How can a small helical protein grip a surface that is partly greasy and partly charged? This site, on a cyclodeaminase/cyclohydrolase domain-containing protein from unclassified Candidatus Omnitrophota, mixes nonpolar helical faces with lysines and arginines. Our binder meets it with two helices and a connecting loop. Every structure and every change in binding here is a computer prediction, not a measurement.

Target: MKPFRNYSLSEYTRVLSLKVPAPGGGSAAAVTAALGAALLSMVANYSFGKTGSRVKERKIKDCLRTSEQLRRRFLALVDLDAKAYLNFVKTRGAAPAKRNAARRKAAEVPMEVCKLCYKAVQLSPKLVLYGNKNLICDVRVALELLVAAFNAARVNVEINR

Starting binder: MDKKELKKKIQKAKKKLGEAYEKDPNGKEVKEAFEELVKVIAAYIKVSSEEVAEEKKELKKKK

Computed backbone of the complex, before any changes:
């Protein structure tokens, strides 16, 4: 079975809609965050040659490097969330210490999604300041997606603590 | 509020969110600080978008 991050949009949303243990809401939060990061990368890519200075070009290049690292990490978290949940489910009936350890491990994924969303939203003012002014609306769309992903992942952080 | 003031508020909000994370990553202070940071960033984006729209209007009025 291929990783969920390699599913088509149609395949992923169908599997997400089914009565199966994974993927679930935490995986969906990571997908949403990846879309937000991808939009930030898109704005950076459209900003090269439009900044008017080498300093601004370097700032945009740094933003692109960061947003691409985040996009790829969010995609990895799509599958890590599913794996951590399945591992926790396998501890049903186990000793409390084992169940609690698996639950804490499962909570690490949504905690990371939240923290990376925090890192990602910080790129927004830089892209607006240094980037292609025709794409400011796309930065706003990315911000909204990252906020949604943060809030969705917070639900799982709060439940597992 | 002008962009310079908003940039200062963004830096202050980033500091508060970092401190909230260090105190308790799962605490409601993290969520509250994140919401504040987003609010200030959104305001910065809005002001910047309005400036771009106004600049385009002025360029079209070349006479």

Residues numbered above 100 are the target's, and the rest are the binder's. Each design is compared with the best so far, the working design.

Q: What does L to P at position 17 do?

A: It is expected to hurt. Proline still touches Y118, but the loop loses backbone hydrogen bonds from P25 and G27 to R154. Lacking a backbone NH, proline may disturb the first helix and the loop beyond.

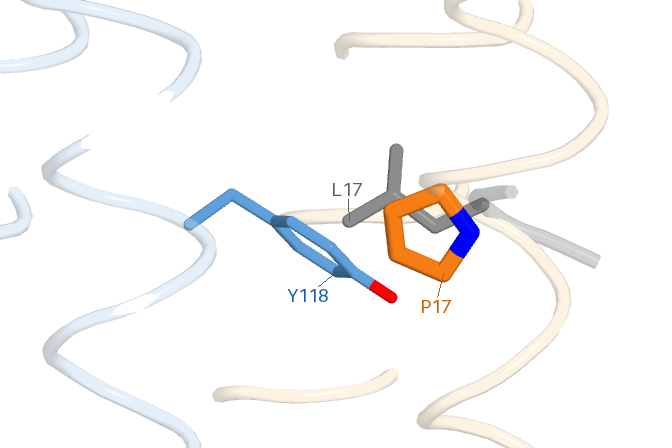
L to P at position 17 beside Y118, with the old side chain gray, the new one orange and the target blue. The close-ups each come from a single predicted structure, whose polar contacts are dashed; only those that persist from model to model count as bonds in the text.

Q: How about N to Y at position 26, K to M at 31 and K to N at 56?

A: Predicted binding stays about level. In the loop, Y26 adds contact with M111 and a backbone hydrogen bond to R161. On the second helix, M31 settles against R154, while N56 loses lysine's hydrogen bond to N134. Gains and losses may cancel.

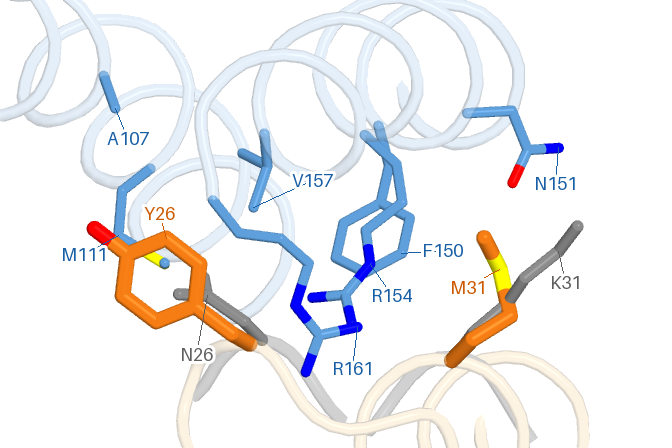
N to Y at position 26 and K to M at 31, near M111, R154, V157 and R161.

Q: What follows from Y to L at position 44?

A: Little difference is expected. Leucine keeps this second-helix contact with P125 and trades V128 for L129, so the patch seems to accept either side chain.

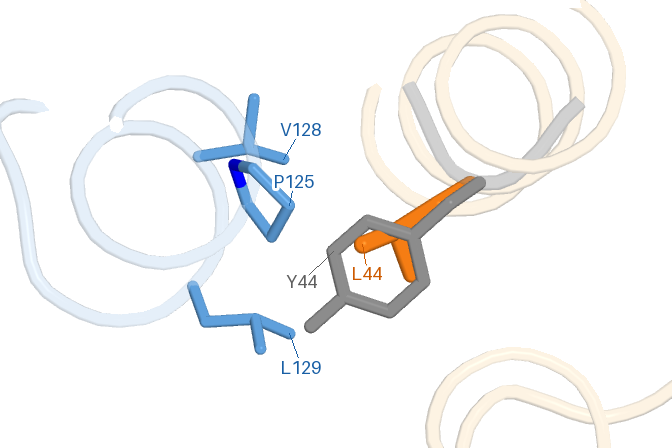
Y to L at position 44, with P125, V128 and L129.

Q: What if we combine V to Q at position 38, I to P at 41 and Y to I at 44?

A: This is expected to hurt badly, and the model cannot place the binder reliably. The original residues covered a nonpolar stretch including P125, L143 and V147. A mid-helix proline and a polar glutamine are plausible culprits, though neither is tested alone.

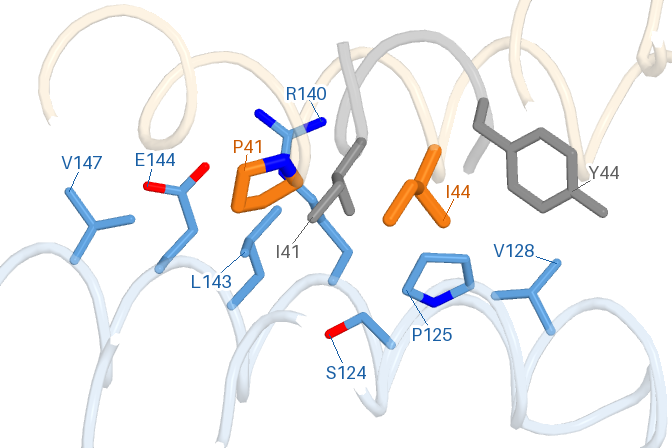
I to P at position 41 and Y to I at 44, laid onto the earlier pose near P125, V128 and L143.

Q: And I to N at position 10, V to F at 38 and S to Q at 49?

A: The combination is expected to hurt. F38 keeps valine's partners, L143 and V147, and Q49 reaches I136. On the first helix, however, N10 gives up isoleucine's contact with P125, a loss that may contribute.

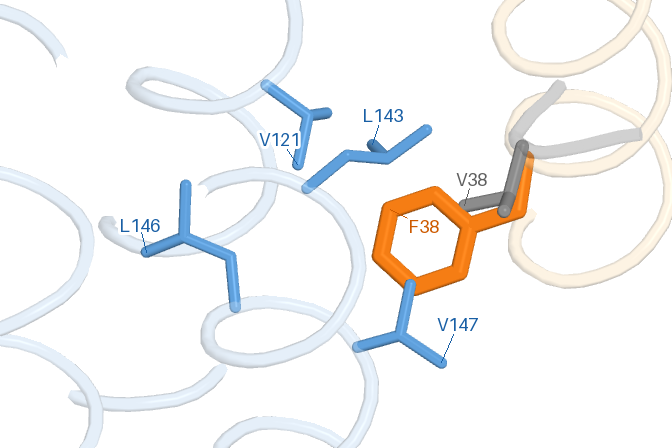
V to F at position 38, with V121, L143 and V147.

Q: Where do F to L at position 34, I to V at 41 and I to W at 45 lead?

A: To roughly unchanged predicted binding, in a shifted pose. L34 lets go of Y118 and V147, and V41 exchanges V121 and P125 for V128. The larger W45 spreads from R140 onto I136 and C137, perhaps compensating.

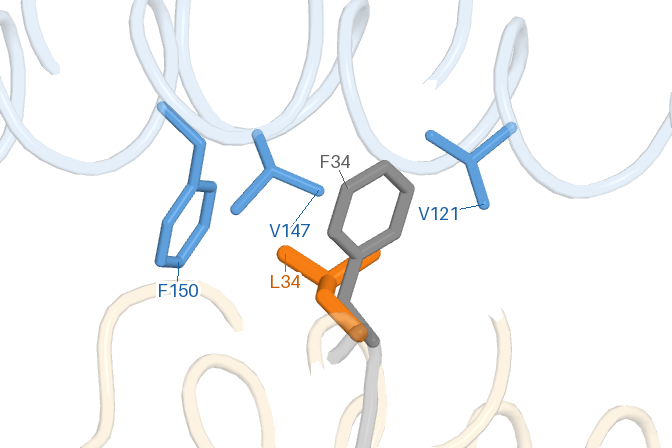
F to L at position 34 near V121, V147 and F150, with the old binder laid onto the new pose.

Q: What about F to N at position 34 alone?

A: It is expected to help, and becomes the working design. Phenylalanine touched Y118, V121, V147 and F150, whereas asparagine keeps only V147, which hardly explains a gain. But the binder also shifts, bringing K7 against L129 and K14 against P125, with a backbone hydrogen bond from K14 to Q122. The new seating may be what counts.

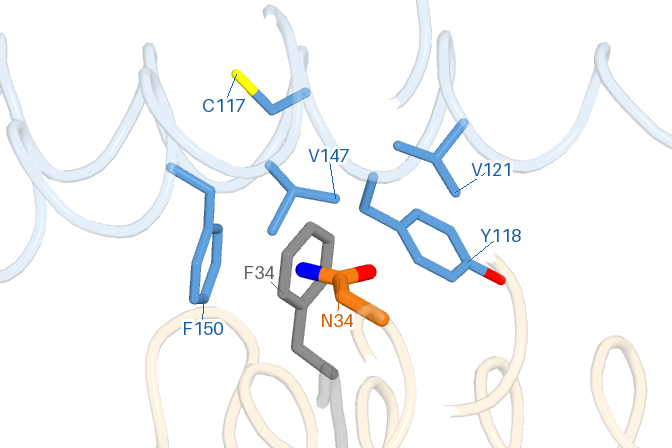
F to N at position 34, among Y118, V121, V147 and F150.

Q: What comes of K to D at position 28?

A: This replacement is expected to help, so we carry it forward. At the start of the second helix, lysine only grazed R154, which shares its positive charge. Aspartate forms a salt bridge with it, the likely source of the gain.

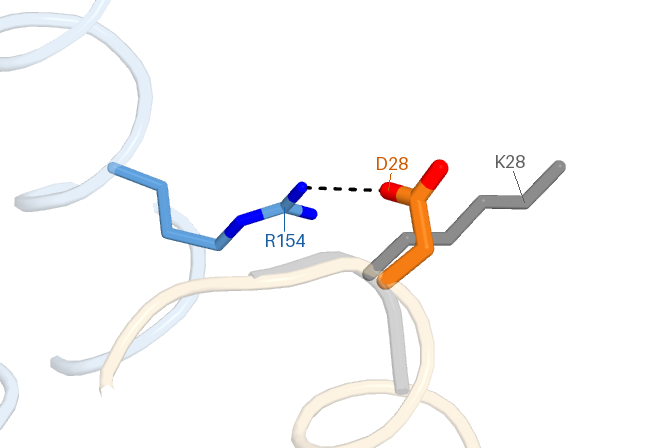
K to D at position 28, with R154.

Q: Now suppose we make N to I at position 26, N to M at 34 and V to R at 52?

A: Together they are expected to help, and all three join the working design. I26 gives up a backbone hydrogen bond to R154 but adds V157 to its contacts with M111 and C114. Flexible M34 regains all of phenylalanine's former partners. R52 lies against K133 and hydrogen-bonds to N134, both of which valine only brushed. We cannot divide the credit.

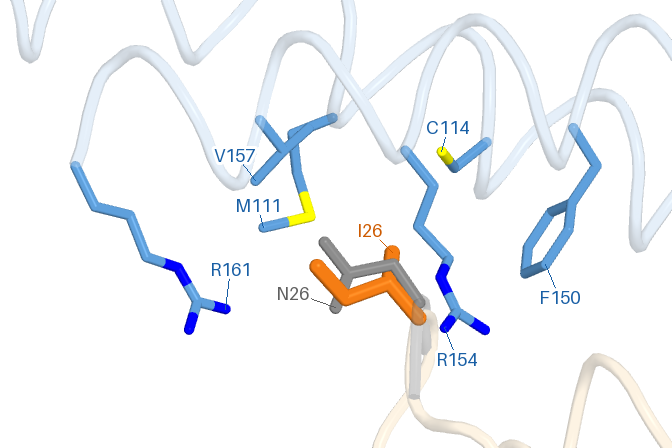
N to I at position 26, near M111, C114, R154 and V157.

Q: How does I to E at position 10 fare?

A: It is expected to hurt severely. Isoleucine covered P125 and L129, while glutamate keeps only P125, and nearby K14 loses its hold on Q122 and P125. A charge probably suits this nonpolar patch poorly, consistent with the earlier design carrying asparagine here.

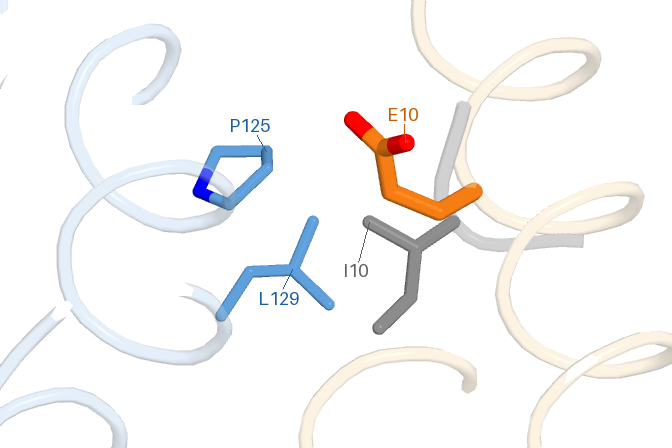
I to E at position 10, with P125 and L129.

Q: What happens with V to T at position 30?

A: Predicted binding hardly moves. Threonine, similar in shape but more polar, loosens valine's contact with F150, suggesting that this contact contributes little.

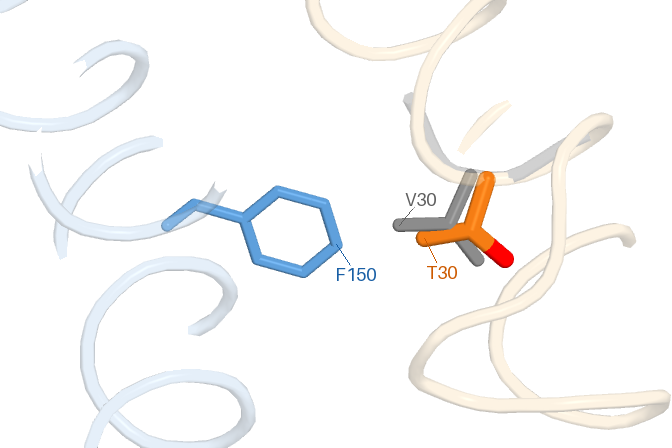
V to T at position 30, beside F150.

Q: What about L to A at position 17?

A: No real change is expected. Leucine rested on Y118 and Q122, which alanine scarcely reaches. Proline's earlier cost therefore probably came from the backbone rather than from losing leucine.

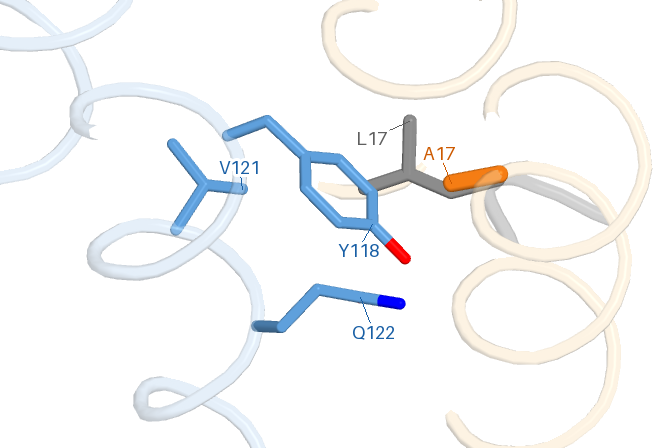
L to A at position 17, with Y118, V121 and Q122.

Q: And G to A at position 18?

A: The prediction is essentially the same. Alanine generally suits helices better, but both residues only skim Y118 and Q122.

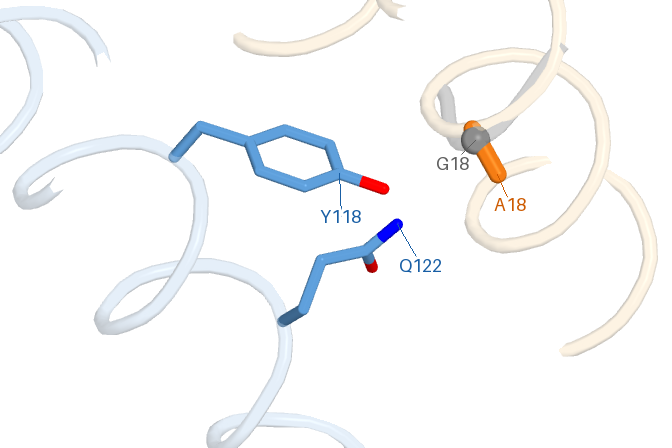
G to A at position 18, near Y118 and Q122.

Q: What if K to Q at position 14 accompanies L to A at 17 and G to A at 18?

A: The set is expected to be neutral. Q14 preserves lysine's contacts with Q122 and P125 and adds a hydrogen bond to the Q122 backbone, while both alanines remain marginal. A positive charge seems unnecessary at 14.

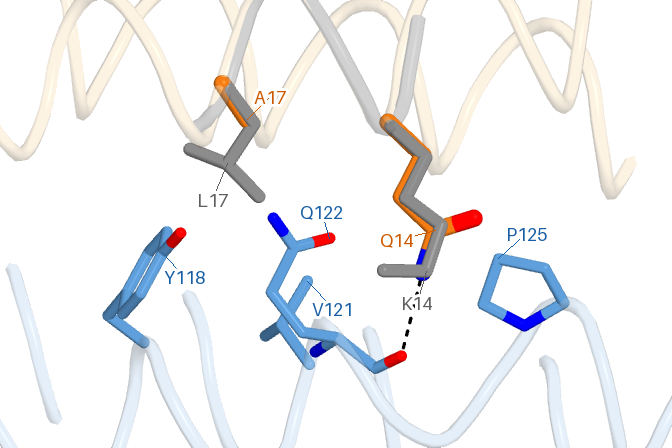
K to Q at position 14 and L to A at 17, with Y118, Q122 and P125.

Q: What do K to W at position 14, I to N at 26 and K to E at 60 do?

A: They are expected to hurt. W14 still engages Q122 and P125 and adds K126, and position 60 has no lasting target contact either way. N26 recovers its backbone hydrogen bond to R154 but loses M111 and V157. That lost nonpolar cover may matter, though tryptophan's bulk could too.

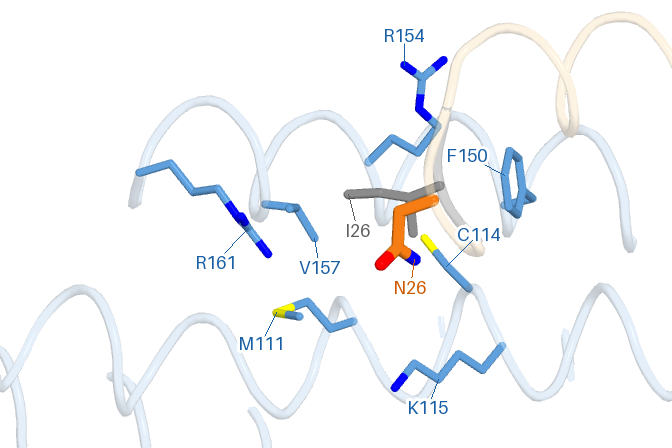
I to N at position 26, near M111, C114, R154 and V157.

Q: What does L to W at position 17 do?

A: It is expected to hurt a great deal. Tryptophan keeps Y118 and trades Q122 for V121, while K14 loses both Q122 and P125. Since alanine is tolerated, the large ring probably pushes the first helix out of place.

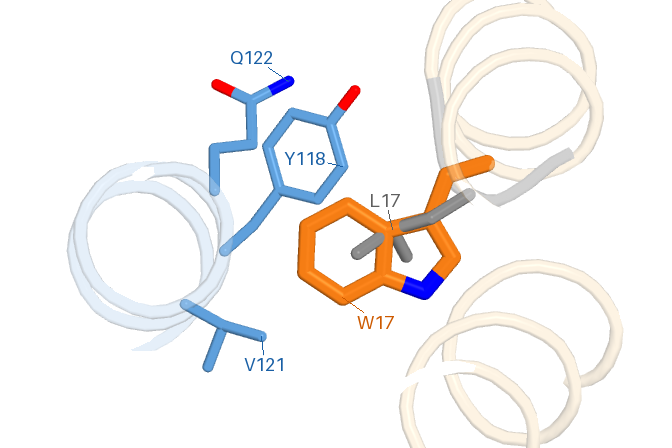
L to W at position 17, with Y118, V121 and Q122.

The best design overall carries N to I at position 26, K to D at 28, F to M at 34 (by way of N) and V to R at 52. It is predicted to bind far better than the starting binder, with a confidently modelled interface.

Final binder: MDKKELKKKIQKAKKKLGEAYEKDPIGDEVKEAMEELVKVIAAYIKVSSEERAEEKKELKKKK

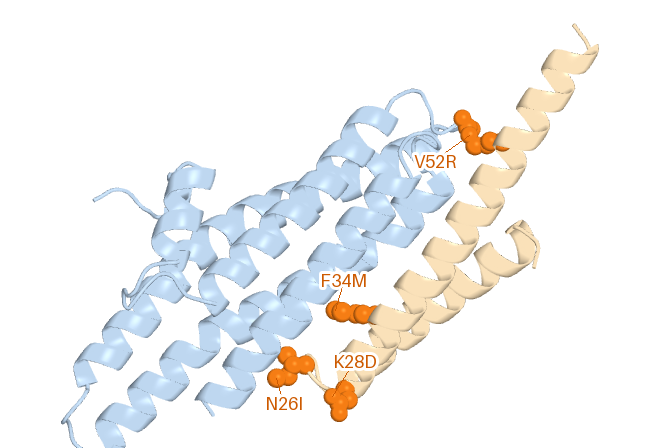
The final complex, with the target pale blue, the binder pale orange and side chains that differ from the start as orange spheres.

What does this target want? The predictions favor a nonpolar residue at binder position 10, over P125 and L129, and an acid at 28, facing R154. As a group, they favor isoleucine at 26 against M111, C114 and V157, methionine at 34 between Y118 and F150, and arginine at 52 reaching N134. Position 34 need not be aromatic, since even asparagine is predicted to beat phenylalanine.

V38, I41, Y44 and I45 supply a largely nonpolar face along the second helix, with some freedom of size. Lysine or glutamine serves at 14, and leucine or alanine at 17. The predictions argue against proline within the helices, tryptophan at 17 and a negative charge at 10.